The starting design was a 69-residue minibinder, modelled with its first helix lying across a patch of helix, loops and strand on the bifunctional protein PyrR. All the structures and binding effects described here were computed, and none should be taken as an experimental result.

The PyrR sequence: MGEKQILDADDIRRAMTRIAHEIVERNAGVRDVALVGVRRRGVPLALRLAAALEEIEGVRVPVGILDITLYRDDLGIRGPAPVVHATDIPFDINGRTVVLVDDVLYTGRTVRAALDALTDFGRPARIQLAVLIDRGHRELPIRADFVGKNVPTSRDERIATRLHEVDGGVDGVFIVRVSESTTE

The starting binder: GGSSEEEAAKEELAKADFKLMLVAEIFGVDPSLSKAEQMEKLVEKDPHYAAFRDKWKKAVERLDERAAQ

The two are predicted to dock like this:
Amino acid sequence: MGEKQILDADDIRRAMTRIAHEIVERNAGVRDVALVGVRRRGVPLALRLAAALEEIEGVRVPVGILDITLYRDDLGIRGPAPVVHATDIPFDINGRTVVLVDDVLYTGRTVRAALDALTDFGRPARIQLAVLIDRGHRELPIRADFVGKNVPTSRDERIATRLHEVDGGVDGVFIVRVSESTTE
Amino acid sequence: GGSSEEEAAKEELAKADFKLMLVAEIFGVDPSLSKAEQMEKLVEKDPHYAAFRDKWKKAVERLDERAAQ
């Protein structure tokens, strides 16, 4: 019971390049596009997408960082207010097409938290969703607009995304079986 | 006074209407429905939004009460 690699570094790079082209096509350019990466692994992916979009269109696309912790766990928080250094959107999102970027789409609950956080932050004209992996098993009726790879998994499997910016080492995407309560 | 409270209620409703528009689209709610119908469809798809619906309804009621004065 180990892990199985399903994307290597080149596969991830090609997926990011393809998604960048799809963003350009869907929006007829990137003039009004901004990217917002969901911490943790959505952030390096958003930065890679921005670099790819700049190569394609010759225009710098703004990138923001979104931390959804307060939209998941704000009940029971005690003590001094946390220093919120994790959310950093240093541009006006009002009237823009915002592409939320994350690494894995599963139940949709992360996206829901991100939607609540982003719509509290400002008034984008439109929100699109880009993910590297869609593993299925949605609990919410949410679809990604841009998908790197659809990877059907069973419920006893999960996706581990490793990106050198956050994790060190070599980029890769892995299927990991959850074997703690399973003998197989 | 009163116009300050009316402006706050209008801003609250505008913010809620904007959030409804964005979230409903992602959840696949038909945009041709009335806002009240869109809100009920959104809550049907995800009960998480029930508190948002209640806040939206209160904002509408505040403005209706102000208009009647």
């Amino acid at each position: 019971m180990g892990e199985k690699q399903i994307l290597d570094a080149d596969d991830i790079r090609r997926a990011m390049t393809r998604i960048a082209h799809e963003i350009v096509e869907r929006n007829a350019g990137v003039r009004d596009v901004a990217l917002v990466g969901v911490r943790r692994r959505g952030v390096p992916l958003a930065l890679r997408l921005a670099a790819a979009l700049e190569e394609i269109e010759g225009v710098r696309v703004p990138v923001g960082i979104l931390d959804i912790t307060l939209y998941r766990d704000d009940l029971g928080i005690r003590g001094p207010a946390p220093v919120v250094h994790a959310t950093d959107i240093p541009f006006d999102i009002n009237g823009r097409t915002v592409v939320l970027v994350d690494d894995v789409l599963y139940t949709g609950r992360t996206v829901r938290a991100a939607l609540d956080a982003l719509t509290d932050f400002g008034r984008p004209a439109r929100i699109q969703l880009a993910v590297l992996i869609d593993r299925g098993h949605r609990e919410l009726p949410i679809r990604a607009d841009f998908v790197g790879k659809n990877v059907p998994t069973s419920r006893d499997e999960r996706i581990a995304t490793r990106l050198h910016e956050v994790d060190g080492g070599v980029d890769g995407v892995f299927i990991v079986r959850v074997s703690e309560s399973t003998t197989e | 006074g009163g116009s300050s409270e009316e402006e706050a209620a209008k801003e609250e409703l505008a913010k809620a209407d904007f959030k409804l528009m964005l979230v409903a689209e992602i959840f696949g709610v038909d945009p041709s429905l009335s806002k009240a119908e869109q809100m009920e469809k959104l809550v049907e798809k995800d009960p998480h939004y029930a508190a948002f619906r209640d806040k939206w309804k209160k904002a509408v009621e505040r403005l209706d009460e102000r208009a009647a004065q």

Along that first helix, the binder's Glu11 formed a salt bridge with PyrR Arg123, and Phe18 lay against PyrR Arg123 and Pro124. Binder Lys19 paired with the target's Asp116 and leaned on its Thr119. Further along, the contacts became more hydrophobic: Leu22 met PyrR Thr119, Pro124, Arg126 and Ile127, Ile26 met PyrR Leu115, Ile127 and Ile142, and Phe27 covered PyrR Pro141 and Ile142.

From the binder's second helix, Lys45 also reached Pro141. In the following loop, Asp46, His48 and Tyr49 gathered around PyrR Arg112. Asp46 formed a salt bridge with that arginine and touched PyrR Leu140, while His48 hydrogen-bonded to PyrR Asp116. Each step was compared with the reference, meaning the best design up to that point.

## Step 1: Aspartate at position 15

Here K15D lowered predicted binding. The binder's Lys15, on the first helix, had only grazed PyrR Arg123, and the aspartate variant could not be placed on the target with confidence. So marginal a contact did not explain the loss, although a carboxylate may have been unwelcome near PyrR Asp120. The starting design remained the reference.

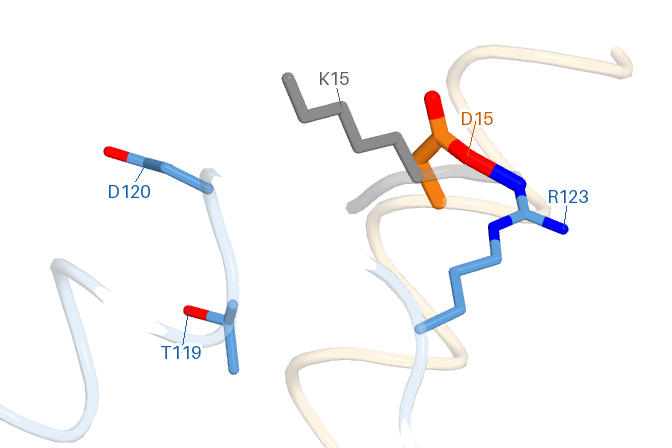
K15D near PyrR Thr119, Asp120 and Arg123, with the old side chain in gray, the new one in orange and the target's residues in blue. In every panel, a dashed line is a polar contact in that particular model; the description keeps to bonds found in a majority of the models.

## Step 2: Asparagine at position 18

Introducing F18N into the binder greatly increased its predicted affinity for the target. The phenyl ring had rested on PyrR Arg123 and Pro124. Asparagine kept the contact with Arg123 and made a hydrogen bond to the backbone of Pro124. One helical turn away, binder Lys15 now settled against PyrR Asp120 and hydrogen-bonded to its backbone.

Loops often leave main-chain polar groups exposed, and this one was probably better served by a small amide that could pair with them than by a ring that could only cover them. F18N was carried forward in the new reference.

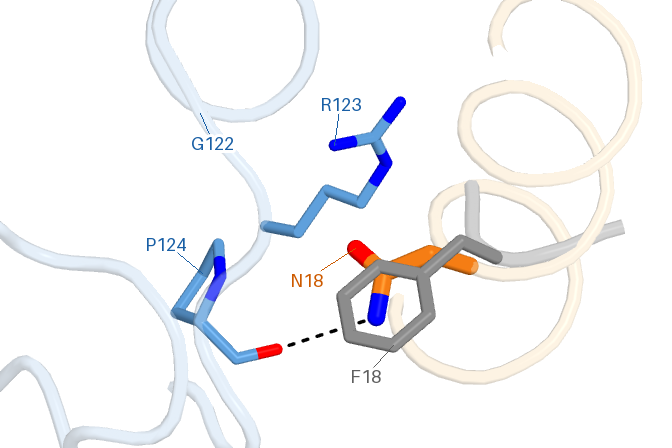
F18N beside PyrR Gly122, Arg123 and Pro124.

## Step 3: Alanine at position 19

Set against the reference, K19A was predicted to underperform by a wide margin. Binder Lys19 had offered its charged tip to PyrR Asp116 and packed against Thr119. A methyl group has neither the charge nor the reach for that job, and no reliable bound arrangement emerged. Either lost interaction could have contributed, and the lysine was kept.

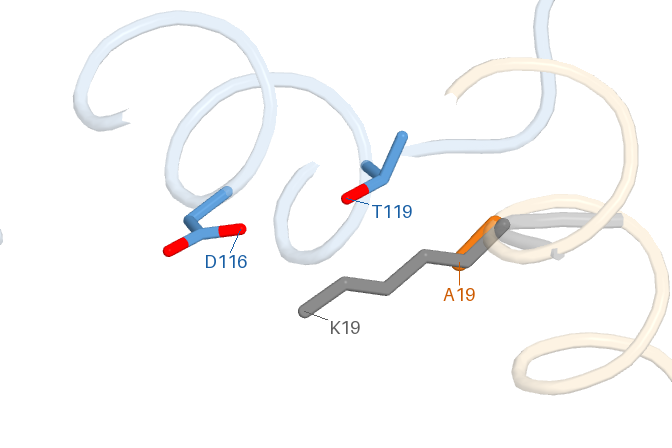
K19A laid onto the earlier design's pose, with PyrR Asp116 and Thr119.

## Step 4: Asparagine at 15, histidine at 45

K15N with K45H: a much worse binder, by prediction. Binder Asn15 gave up the lysine's packing and backbone hydrogen bond at PyrR Asp120 and hydrogen-bonded to Arg123 instead. On the second helix, His45 sat against PyrR Pro141, as Lys45 had.

The visible change was at position 15, but the substitutions came together and neither could be blamed alone. Both also removed a lysine's positive charge, which may have mattered beyond the direct contacts. Neither was retained.

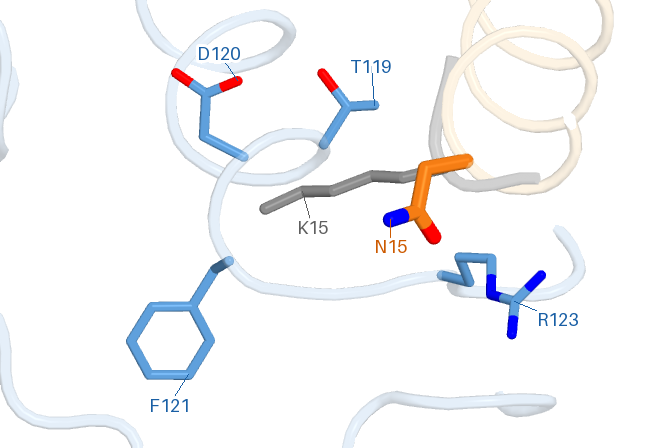
K15N with PyrR Thr119, Asp120, Phe121 and Arg123.

## Step 5: Tryptophan at position 46

Here D46W sharply lowered modelled binding. From the binder's loop, Asp46 had touched PyrR Arg112 and Leu140 and balanced the arginine's charge. An indole can stack on a guanidinium group or a leucine, but this variant found no convincing position on the target. The likely cost was the salt bridge, perhaps compounded by fitting a large ring where a short side chain had been. Asp46 stayed.

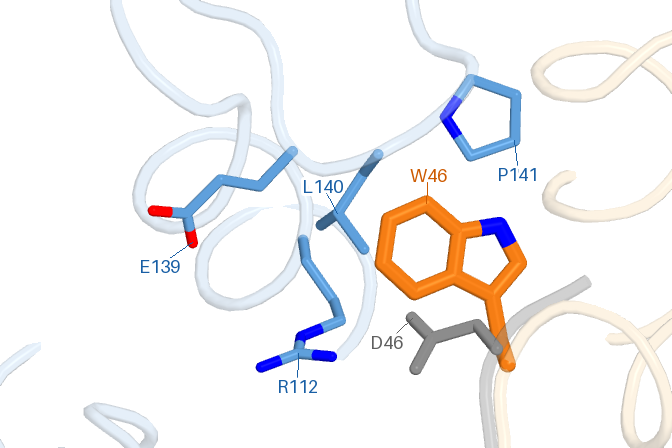
D46W superimposed on the earlier design's pose, among PyrR Arg112, Glu139, Leu140 and Pro141.

## Step 6: Lysine at position 26

Introducing I26K greatly decreased the binder's computed affinity. Ile26, on the first helix, had faced the hydrophobic cluster of PyrR Leu115, Ile127 and Ile142. The lysine variant's placement was too uncertain to read contacts from. Presumably its long, charged side chain would have had to shed water against a surface offering no countercharge. The reference was unchanged.

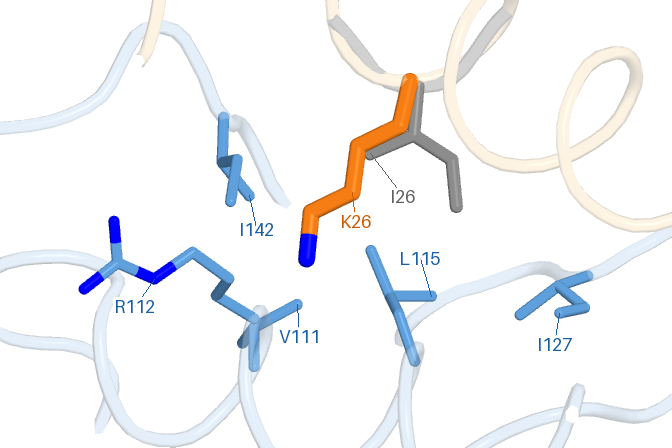
I26K laid onto the earlier design's pose, with PyrR Val111, Arg112, Leu115, Ile127 and Ile142.

## Step 7: Tyrosine at position 19

The substitution K19Y fell far short of the reference in predicted binding. Tyrosine had ample surface to offer PyrR Thr119 and a hydroxyl that might have reached Asp116, but it could not reproduce the lysine's salt bridge, and no dependable complex was obtained. Taken with the alanine result, this suggested that bulk alone did not satisfy the position. Lys19 was retained.

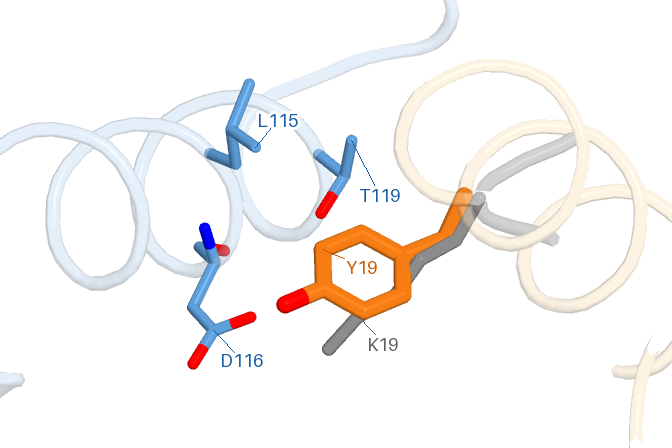
K19Y overlaid on the earlier design's pose, beside PyrR Leu115, Asp116 and Thr119.

## Step 8: Arginine at position 19

K19R: a far weaker binder in the prediction. Arginine preserved the positive charge and could in principle have paired with PyrR Asp116, yet the variant had no well-defined binding mode. Charge was therefore unlikely to be the whole requirement. The broad, flat guanidinium may have fitted poorly where the slimmer lysine passed Thr119 to reach Asp116, though there were no trustworthy contacts to confirm it. The reference kept its lysine.

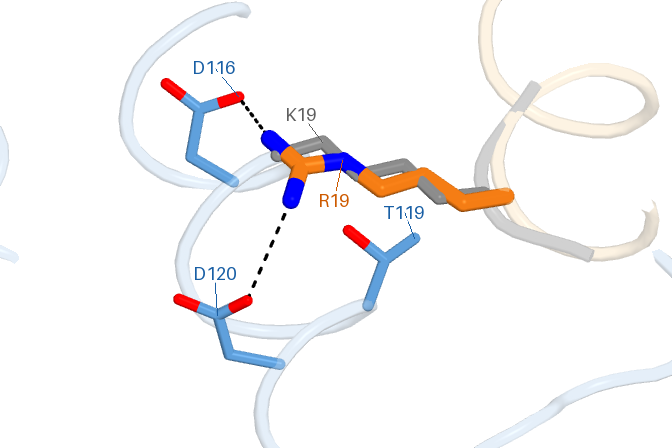
K19R near PyrR Asp116, Thr119 and Asp120.

## Step 9: Glutamate at position 48

Here H48E weakened predicted binding severely. In the binder's loop, His48 had rested against PyrR Arg112 while hydrogen-bonding to Asp116, so it served neighbours of opposite charge. Glutamate might have suited the arginine, but it would normally repel the aspartate and have no hydrogen to donate to it. That conflict was a plausible cause, although the variant's position on PyrR remained uncertain. His48 was kept.

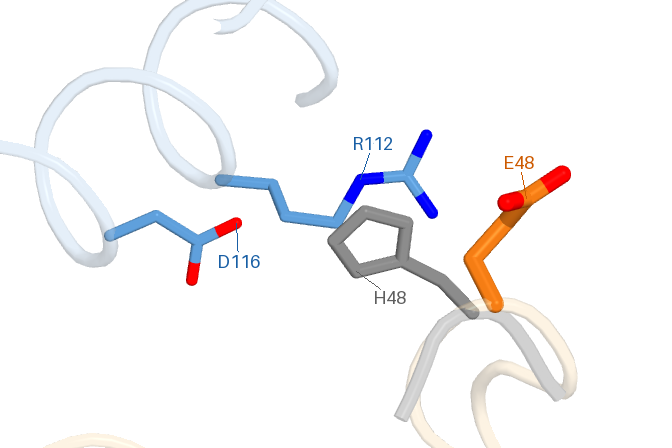
H48E with PyrR Arg112 and Asp116.

## Step 10: Glycine at 23, lysine at 48

Introducing V23G and H48K together greatly reduced the expected affinity. Binder Val23 had made only glancing contact with PyrR Leu115, but glycine tends to loosen a helix, and this helix carried much of the interface. Lys48 replaced the histidine that had linked PyrR Arg112 and Asp116, bringing a charge suited to the aspartate but liable to repel the arginine. With no credible bound structure and neither substitution tried alone, the effects could not be separated. Both were dropped.

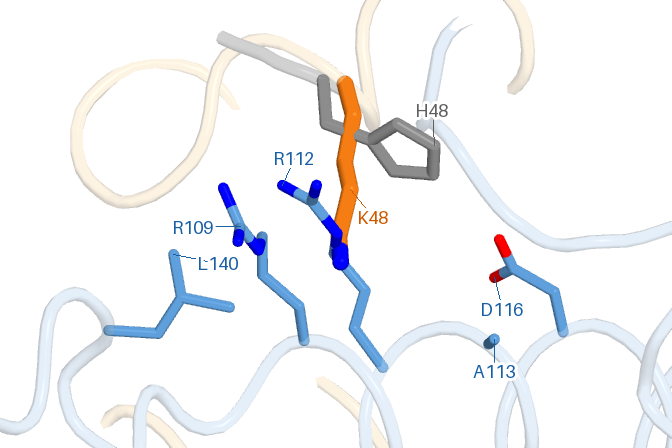
H48K laid onto the earlier design's pose, with PyrR Arg109, Arg112, Ala113, Asp116 and Leu140.

## Step 11: Valine at 26, leucine at 45

The pair I26V and K45L outperformed the reference in modelled binding. Binder Val26 still met PyrR Leu115 and Ile142 but no longer reached Ile127, and Leu45 took over the lysine's contact with Pro141. Elsewhere in the binder, Phe27 gained contact with PyrR Leu140, Tyr49 formed a hydrogen bond to PyrR Asp116, and Leu22 recovered its original packing against PyrR Thr119.

Leucine was a natural partner for a nonpolar proline ring, and the shorter valine may have let its neighbours settle more closely. The credit belonged to the pair, and both joined F18N in the new reference.

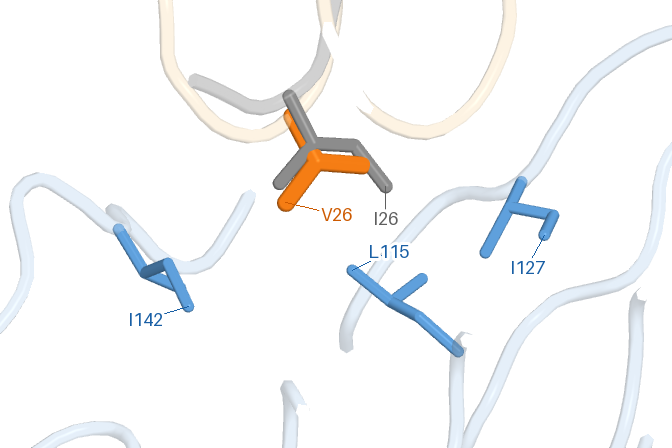
I26V facing PyrR Leu115, Ile127 and Ile142.

## Step 12: Phenylalanine at 18, leucine at 26

N18F with V26L: a much poorer binder, as computed. The restored Phe18 lay on PyrR Arg123 but could not make the hydrogen bond to the Pro124 backbone. Leu26, although larger than valine, touched only PyrR Leu115 and lost Ile142, and binder Tyr49 lost its hydrogen bond to PyrR Asp116.

Step 2 made the loss of asparagine a likely contributor, but leucine's extra length and different branching may also have disturbed the fit. The reference kept Asn18 and Val26.

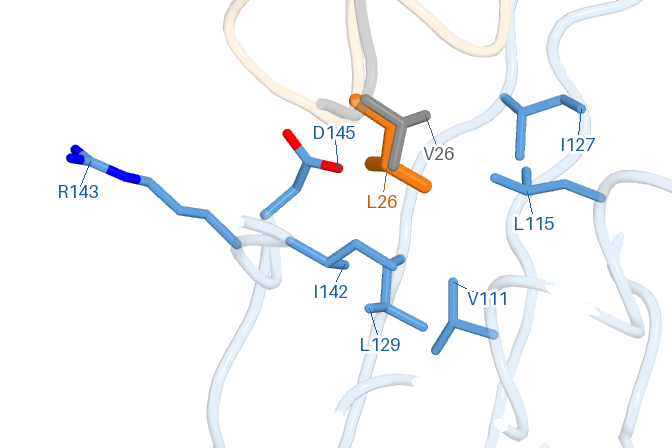
V26L among PyrR Val111, Leu115, Ile127, Leu129, Ile142, Arg143 and Asp145.

## Step 13: Methionine at position 27

Here F27M kept predicted binding about steady. From the binder's first helix, methionine maintained the contacts with PyrR Pro141 and Ile142 but gave up Leu140. The packing of binder Leu22 on PyrR Thr119 also disappeared, as did the hydrogen bond from Tyr49 to PyrR Asp116. Those losses apparently cost little, which suggested that a flexible hydrophobic chain could cover this loop about as well as a ring. With no clear advantage to the change, Phe27 stayed.

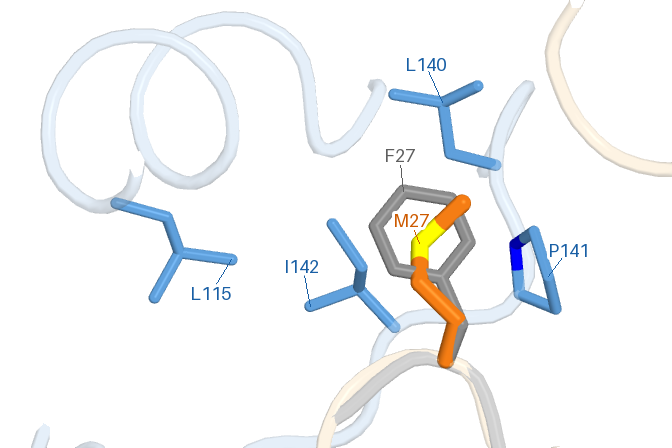
F27M beside PyrR Leu115, Leu140, Pro141 and Ile142.

## Step 14: Glutamate at position 19

Introducing K19E into the binder caused a large drop in predicted affinity. The substitution removed the lysine that had lain along PyrR Thr119 and paired with Asp116, and put a negative charge in its place. The variant could not be reliably positioned. Repulsion from Asp116 was plausible, but since alanine, tyrosine and arginine had also fared badly, the simplest inference was that the site needed both the charge and the shape of lysine. The reference stood.

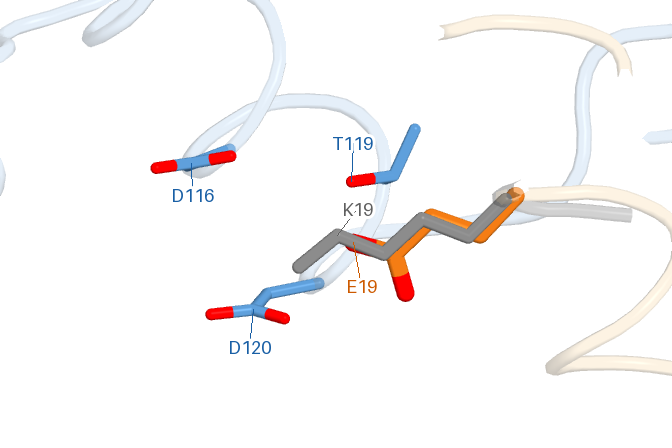
K19E superimposed on the earlier design's pose, with PyrR Asp116, Thr119 and Asp120.

## Step 15: Alanine at position 26

Compared with the reference, V26A came out ahead in predicted binding. Binder Ala26 touched only PyrR Leu115, giving up valine's contact with Ile142, while Tyr49 added packing against PyrR Asp116 to its existing hydrogen bond.

The reduced contact at position 26 did not itself explain the gain. A smaller residue may have allowed the binder to seat more comfortably, and alanine also favours a helix more than the beta-branched valine does. V26A was carried forward.

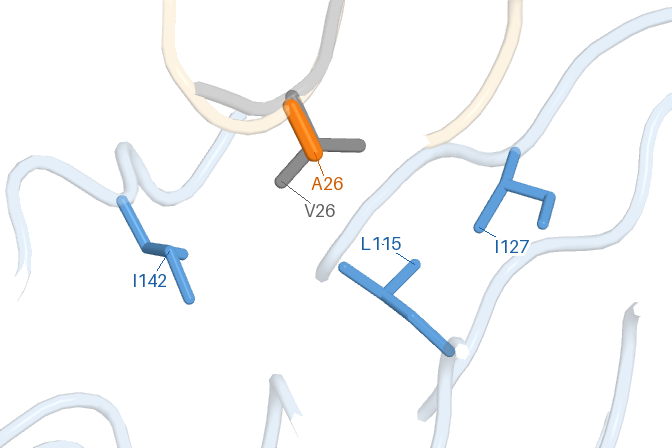
V26A facing PyrR Leu115, Ile127 and Ile142.

## The resulting design and the target's preferences

The best design of the series carried F18N, I26A and K45L relative to the start. It was predicted to bind far better than the starting design, and its interface was modelled with confidence.

Its sequence: GGSSEEEAAKEELAKADNKLMLVAEAFGVDPSLSKAEQMEKLVELDPHYAAFRDKWKKAVERLDERAAQ

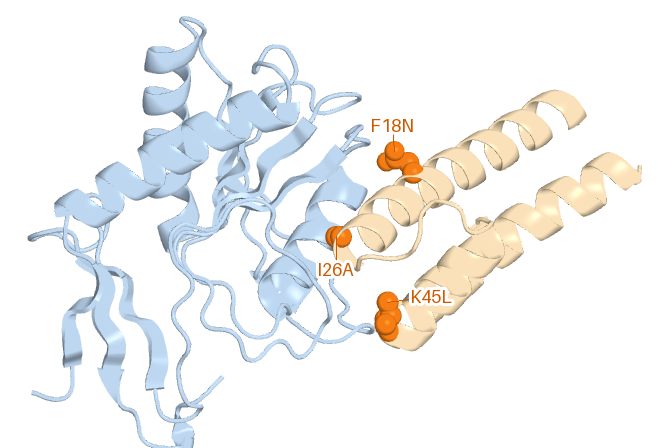
The whole final complex, with PyrR in pale blue, the binder in pale orange and the side chains that differ from the start as orange spheres.

The predictions favoured a binder with closely matched polar contacts around PyrR Arg112 and Asp116. That meant lysine at binder position 19, where even arginine was a poor replacement, together with aspartate at 46 and histidine at 48, supported by Tyr49. At the target's Arg123 and Pro124, they preferred a small amide at position 18 that could hydrogen-bond to the backbone, with Glu11 supplying a salt bridge and Lys15 alongside.

On the nonpolar part of the site, they favoured hydrophobic cover with little bulk at position 26, where alanine faced PyrR Leu115 next to the unvaried Leu22. Phenylalanine and methionine served about equally at 27, and leucine at 45 suited PyrR Pro141, although its contribution was never isolated. The changes to avoid, by these predictions, were replacing Lys19, placing an acid at 15 or 48, putting a large aromatic ring at 18 or 46, and pushing a long, charged side chain into the hydrophobic patch opposite position 26.